# Fitting a minibinder to a USP8-like helical surface

A lone phenylalanine sits among the leucines, lysines and glutamates of this site on ubiquitin carboxyl-terminal hydrolase 8-like, a protein from bony vertebrates. Facing it is a 79-residue minibinder that touches the target with its first and third helices.

Target: MPAVSSGVKDLYLSTNLGDLNKKAEVKPDKINTKSYVQSACKIFKAAEECRLDGDEEKAYVLYMKYLTVYDLIKKRPDFKQQQEFFLSLLGPTSFKKAIEEAEKLSESLKLRYEEVEVRKKLEEKERQEEKKRREDKVEKDGGRASPKGGKEIKKVKEQKELKNGPSIGEDGNQQTD

Starting binder: QEEEEEEEELEIRLLRALIRRYGLNLRGEGMRALYRRALAILERALENGEALTEEDEEIVDQALEAFRENALEYAEEEQ

Backbone model:
């Protein structure tokens, strides 16, 4: 693939899109509608900041939280009665932006999680083939083991890049407070 | 006119995003069948540039409510 400086952070928050979607859940609550709207504004701003910072996982979670909150409050009678007011607080273009970005991020993350899974399966296969060669070598006293597991696995350099973006302490759970 | 059509499209896209969010974690064939039905409704409306009928809106709304309850039960089981 092209060696373009993307600024996209390595995956760190989840291993699959299903688990990532669980992090976007918003529990129903008796919080008043204005407070939900204010929280949604903060969530959207945080999502935008994460997107610009290249943190696709956190941005996706925050955009989906925003959309979930919006869906929950739009059904409330007081929201409907003051719809223009609440929509002006949220920003009329933020809803469109959140949908567009969530769609893009969903597709990107689906592919990225799939790529990681394929790579993990290849590494597991190589590890088992190496274990088998060591067992065969010990039994045969230095006979040559098959060199089949050594060809393509040298491409695991990406493991170091997973450590370059450790924003663990500020991720989603504490910001929803 | 174009503004109203865009708002309808965005609402359908919202519903699709929420439906897809849950679809990866649904349990049971009944829930998965409901997911496929709700998604098909939304995808058809987007392809045809049409608003949802009241019947279709009800099906999608019921699906979302069911999926939200399912997701909450799933989260509690992991506790």
């Amino acid at each position: 693939m092209p060696a373009v400086s993307s600024g996209v952070k390595d995956l760190y928050l989840s291993t699959n899109l299903g688990d990532l979607n669980k992090k976007a859940e918003v529990k129903p609550d008796k919080i008043n509608t204005k407070s939900y709207v204010q929280s949604a504004c903060k969530i959207f701003k945080a999502a935008e900041e994460c997107r610009l910072d290249g943190d696709e996982e956190k941005a996706y979670v925050l955009y989906m939280k925003y959309l979930t909150v919006y869906d929950l409050i739009k059904k409330r009678p007081d929201f409907k009665q003051q719809q223009e007011f609440f929509l002006s607080l949220l920003g009329p273009t933020s809803f469109k932006k959140a949908i567009e970005e969530a769609e893009k991020l969903s597709e990107s993350l689906k592919l990225r999680y799939e790529e990681v899974e394929v790579r993990k399966k290849l590494e597991e296969k190589e590890r088992q083939e190496e274990k088998k060669r060591r067992e065969d070598k010990v039994e045969k006293d230095g006979g040559r083991a098959s060199p089949k597991g050594g060809k393509e696995i040298k491409k695991v350099k990406e493991q170091k890049e997973l450590k370059n973006g450790p924003s663990i302490g500020e991720d989603g759970n504490q910001q929803t407070d | 006119q174009e503004e109203e059509e865009e708002e309808e499209e965005l609402e359908i896209r919202l519903l699709r995003a929420l439906i897809r969010r849950y679809g990866l974690n649904l349990r049971g064939e009944g829930m998965r069948a409901l997911y496929r039905r709700a998604l098909a409704i939304l995808e058809r409306a987007l392809e045809n540039g049409e608003a949802l009928t009241e019947e279709d809106e009800e099906i999608v709304d019921q699906a979302l409510e069911a999926f939200r309850e399912n997701a909450l039960e799933y989260a509690e089981e992991e506790q």

Every structure and outcome here is a model's prediction, and nothing has been measured. Mutations are always in the binder, and each mutant is built on and compared with the current lead, initially the starting design.

## 1. E11K/A71L

Binder E11 forms a salt bridge with target K74, while A71 grazes target E25. Does E11K/A71L gain or lose predicted affinity?

Result: It loses a great deal.

No reliable pose emerges. Placing lysine opposite K74 plausibly turns attraction into repulsion, though A71L may share the blame.

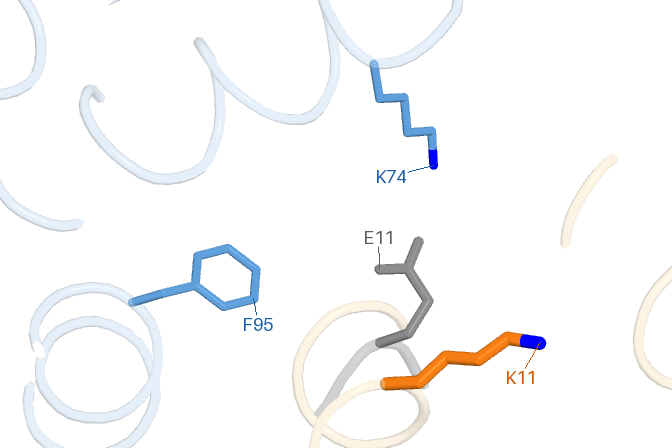
E11K near target K74 and F95, with the old side chain gray, the new one orange and target residues blue. The close-ups each come from a single predicted structure, whose polar contacts are dashed; some don't hold up in repeat predictions, and the text doesn't count them.

## 2. L14M/A75R

Binder L14 rests against target L67, Y70 and F95, and A75 has no lasting contact. If built, would L14M/A75R be expected to beat the current lead?

Result: Most likely, yes. It becomes the lead.

M14 keeps those neighbors and adds target I99, perhaps because flexible methionine reaches farther across the hydrophobic patch. R75 hydrogen-bonds to the backbone of target K22. Either could explain the gain.

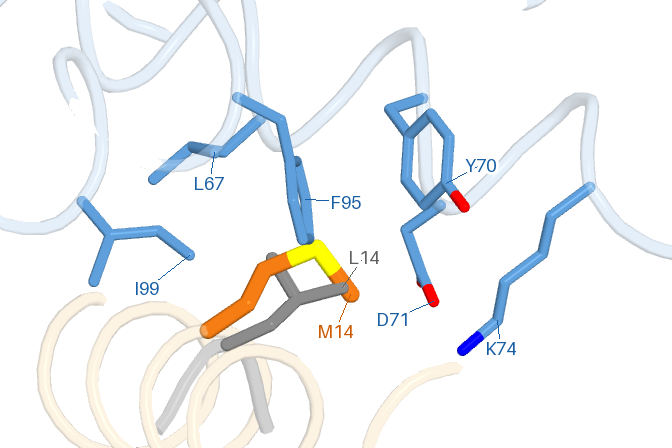
L14M among target L67, Y70, F95 and I99.

## 3. A17Q/L72M

Binder A17 just brushes target M64, and binder L72 lies against target E25 and P28. Is A17Q/L72M predicted to be beneficial, detrimental or neutral?

Result: Neutral, so the lead stands.

Q17 meets target M64 and E103, while M72 shifts to target K27. The contacts gained may simply offset those lost.

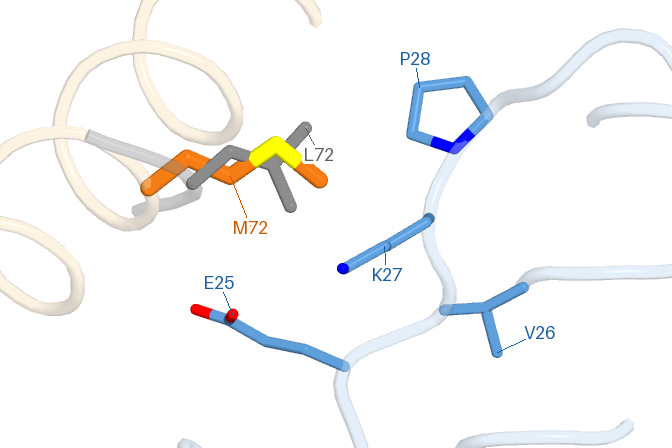
L72M beside target E25, K27 and P28.

## 4. L10M/R68M

Binder L10 sits against target K96 and I99, and R68 against target L72. Does L10M/R68M bind more tightly in the model?

Result: No, predicted binding is weaker.

Both methionines keep the old partners, and M68 adds target P28. However, binder R13 leaves target I99, and Y22 loses its hydrogen bond to target E25. These indirect losses may matter, but neither mutation can be singled out.

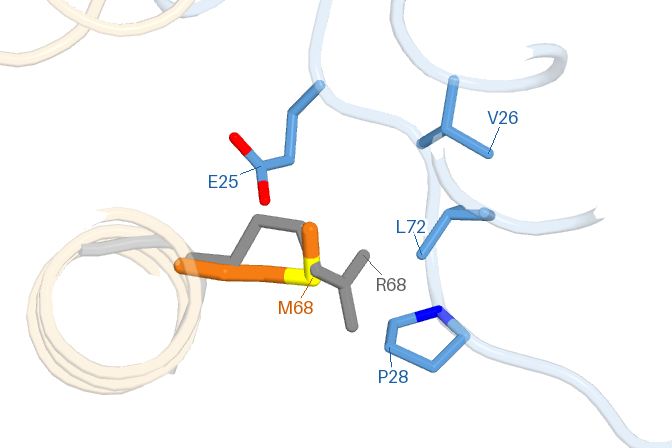
R68M near target E25, P28 and L72.

## 5. R13E/L24V

Binder R13 leans on target I99 and pairs with E103, while L24 covers target L17 and G18. Is R13E/L24V a stronger binder by prediction?

Result: No, it is predicted to be far weaker.

The model finds no convincing pose. Glutamate would confront target E103 with a like charge, and the shorter valine may also give up packing.

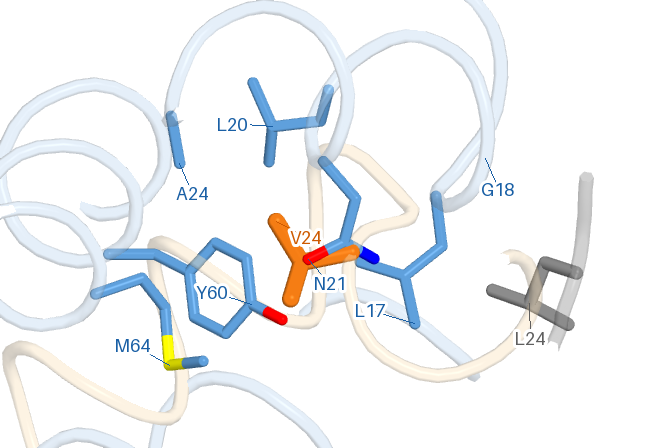
L24V laid onto the earlier design's pose, near target L17, G18 and N21.

## 6. R20Q/L72Q

Binder R20 has no stable partner, and binder L72 touches target E25 and P28. Does R20Q/L72Q gain or lose computed affinity?

Result: Neither; it is about level.

Neither glutamine holds a contact, which suggests that the packing at binder position 72 is dispensable.

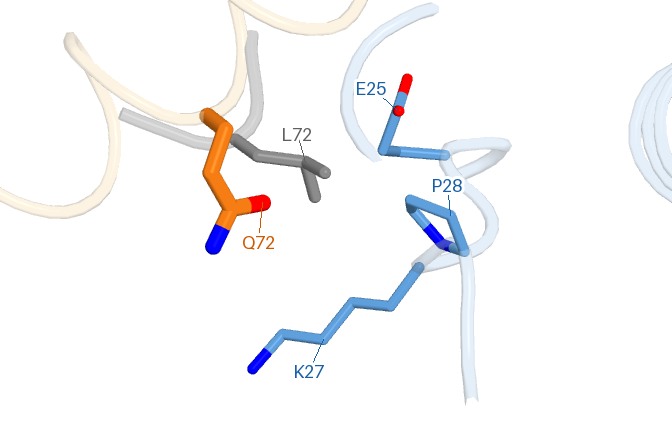
L72Q near target E25, K27 and P28.

## 7. R13I/D61S

Binder R13 engages target I99 and E103. D61 forms a salt bridge with target K75 but lies near the like-charged D71. Would R13I/D61S be expected to outdo the lead?

Result: Probably not; it would fall far short.

There is no dependable pose, and both mutations remove a salt bridge. Both mutants lacking R13 fare badly, which points toward that arginine, although each carries another change.

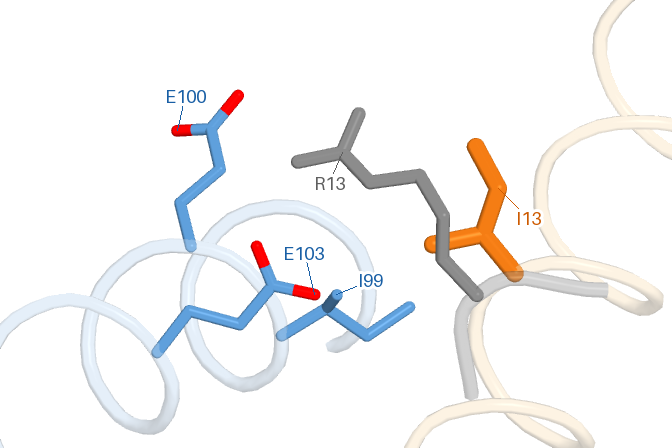
R13I facing target I99, E100 and E103.

## 8. M14K

Binder M14 nestles among target L67, Y70, F95 and I99. Which label does the model give M14K: beneficial, detrimental or neutral?

Result: Detrimental.

K14 gains a salt bridge with target D71, but loses Y70 and approaches the positive K74. The new bridge probably cannot repay the cost of putting a charge in a greasy patch.

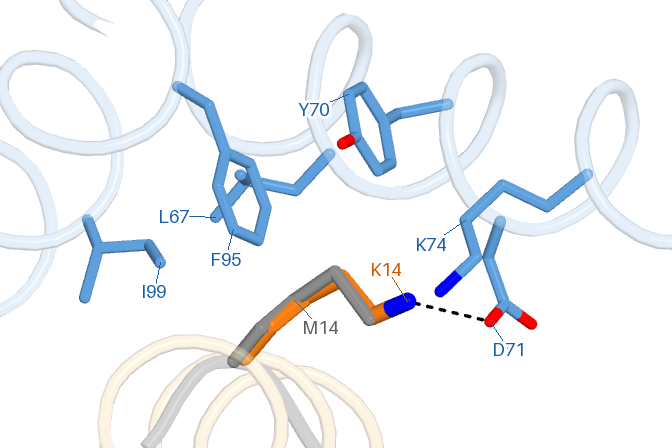
M14K among target L67, Y70, D71, K74, F95 and I99.

## 9. R20W

Binder R20 makes no persistent contact with the target. Is R20W predicted to bind more tightly?

Result: No, predicted binding is essentially unchanged.

Tryptophan reaches target L17 and S106, to no evident benefit. Arginine, glutamine and tryptophan all seem acceptable here, as befits a peripheral position.

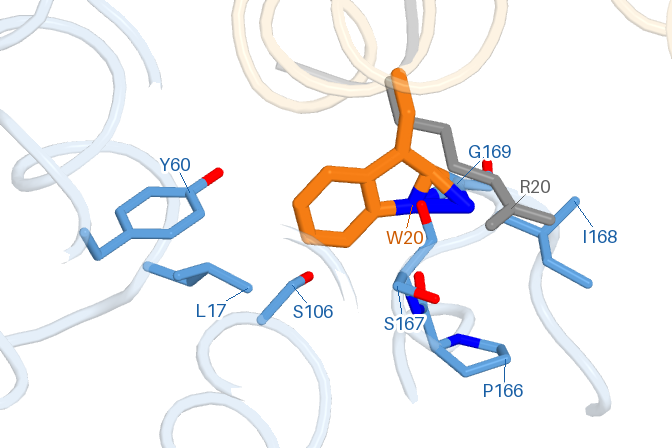
R20W near target L17, Y60 and S106.

## 10. L10V

Binder L10 is tucked against target K96 and I99. Is L10V a stronger binder in the model?

Result: No, it is computed to be much weaker.

V10 touches target F95 and K96 but misses I99. Binder M14 also loses target F95, and N25 loses target K22. Valine is shorter, branches near the backbone and favors helices less, so it may unsettle the surrounding packing.

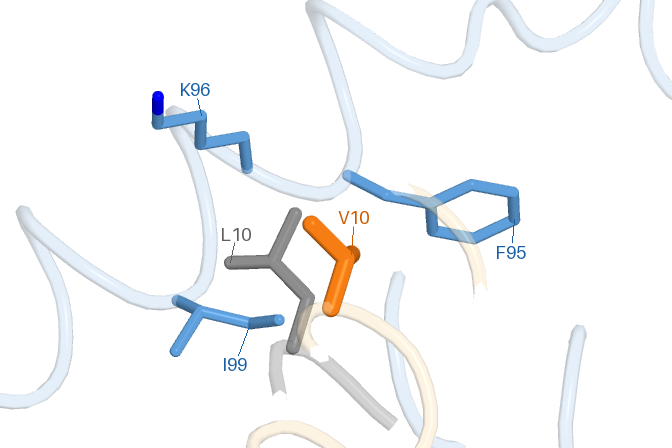
L10V beside target F95, K96 and I99.

## 11. A17L/Y74R

Binder A17 only skims target M64, and Y74 has no regular partner. Does A17L/Y74R gain or lose predicted affinity?

Result: It gains, and becomes the lead.

Binder L17 fits against target M64, I99, A102 and E103, while R74 holds no contact. Leucine probably fills a largely hydrophobic gap better than alanine or the polar glutamine of mutant 3, though it is never tested alone.

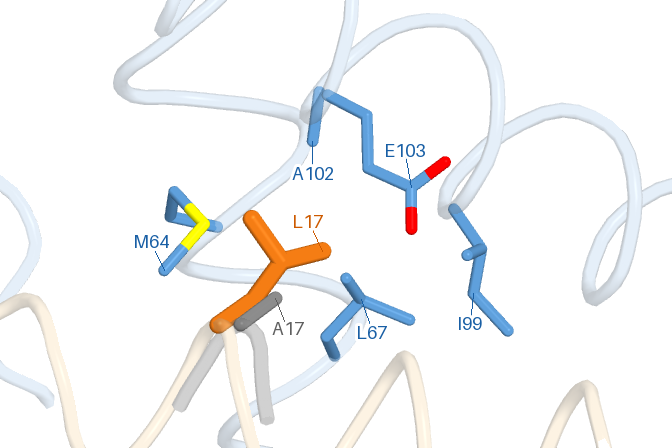
A17L among target M64, I99, A102 and E103.

## 12. R21M

Binder R21 lies along target N21, A24, E25 and M64. It forms a salt bridge with E25 and hydrogen bonds to target T68 and the N21 backbone. Would R21M be expected to beat the lead?

Result: Most likely, yes. It takes over as lead.

M21 keeps N21, A24 and M64, with a backbone hydrogen bond to N21. Binder R74 now reaches target K22 and pairs with E25, although Y22 loses its bond to E25. This spot may prefer an uncharged side chain, with R74 taking over the salt bridge.

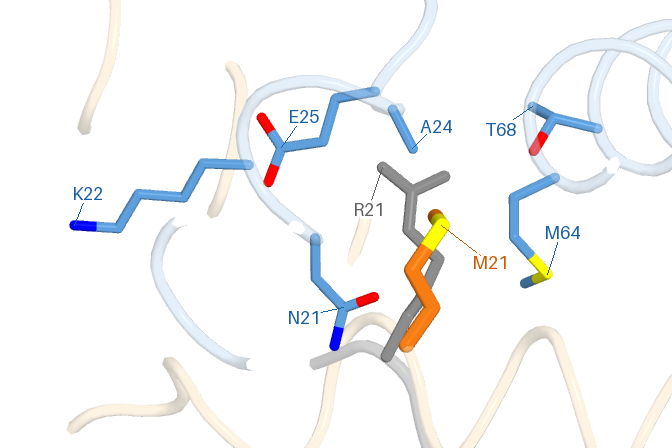
R21M among target N21, A24, E25, M64 and T68.

## 13. R32V

Binder R32, in the second helix, has no sustained target contact. Is the prediction for R32V beneficial, detrimental or neutral?

Result: Neutral.

Valine makes no lasting contact either, so the position appears to lie outside the interface.

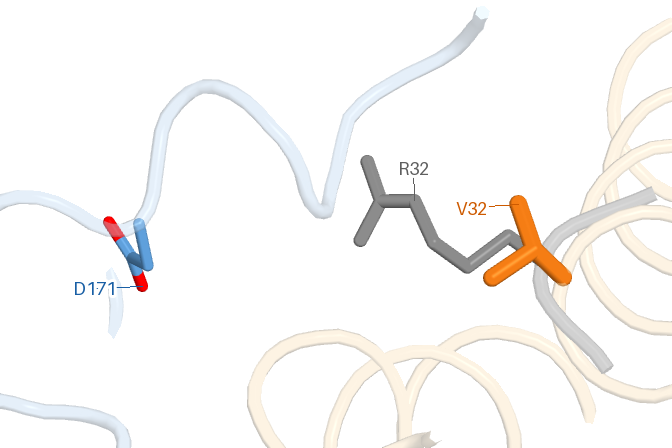
R32V with target D171.

## 14. L24F/Y35S

Binder L24 covers target L17 and G18, while Y35 has no steady partner. Does L24F/Y35S bind more tightly in the model?

Result: No, modelled binding stays about the same.

F24 covers the same residues and S35 remains unengaged, while binder M21 loses its backbone hydrogen bond. The ring seems to fit without adding anything.

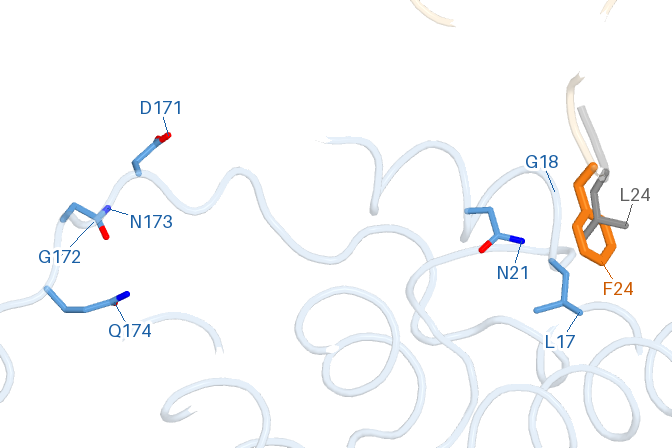
L24F beside target L17, G18 and N21.

## 15. M21S/L72H

Binder M21 contacts target N21, A24 and M64, and binder L72 touches target P28. Is M21S/L72H a stronger predicted binder?

Result: No, it is expected to bind about as well.

S21 retains only target N21, including the backbone hydrogen bond, and H72 has no firm contact. The gain in mutant 12 may therefore owe more to removing arginine than to methionine's packing.

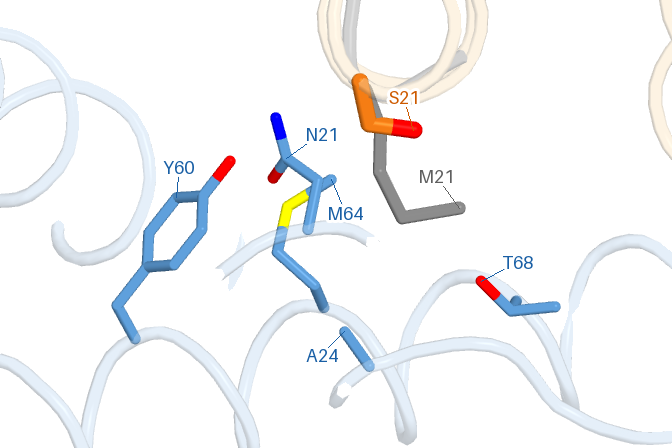
M21S near target N21, A24 and M64.

## 16. E6Q/M21V

Binder E6 forms a salt bridge with target K96. M21 meets target N21, A24 and M64, with a backbone hydrogen bond to N21. Does E6Q/M21V gain or lose computed affinity?

Result: It loses heavily.

Q6 hardly reaches K96. V21 loses A24 and the hydrogen bond, and binder N25 no longer packs against target G18. Since serine is tolerated at 21, small size is an unlikely cause. The lost salt bridge or valine's branching could be responsible.

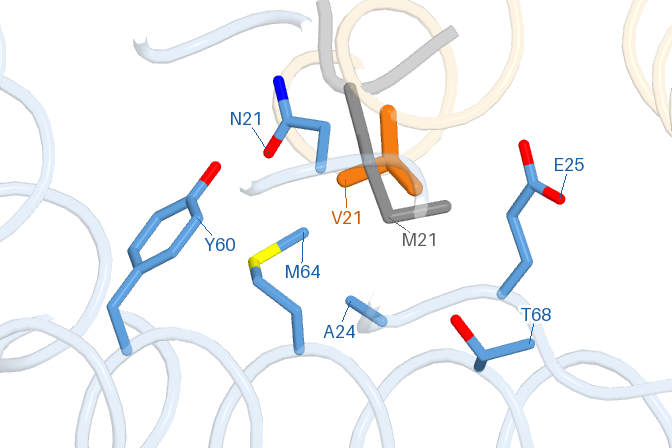
M21V near target N21, A24 and M64.

## What this target wants

The best design is mutant 12, which carries L14M/A17L/R21M/Y74R/A75R and is predicted to bind far better than the start.

Final binder: QEEEEEEEELEIRMLRLLIRMYGLNLRGEGMRALYRRALAILERALENGEALTEEDEEIVDQALEAFRENALERREEEQ

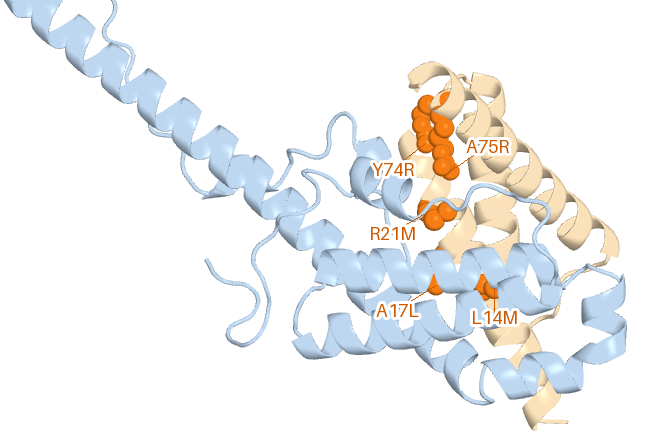
The final complex, with the target pale blue, the binder pale orange and side chains that differ from the start as orange spheres.

The predictions favor a hydrophobic stripe along the binder's first helix. L10, M14 and L17 cover target M64, L67, Y70, F95, I99 and A102, with binder L18 and L24 extending the contact. Position 21 does well with uncharged methionine or serine.

Around that stripe, the predictions favor complementary charges: binder E6 with target K96, E11 with K74, R13 and R16 with E103, D61 with K75, and R74 with E25. Support for these comes from modelled contacts and double mutants, so no bridge is shown to be essential on its own.

Binder positions 20, 32, 35 and 72 appear forgiving. The changes to avoid are valine at 10, lysine at 14 and, less certainly, anything that removes or reverses the paired charges.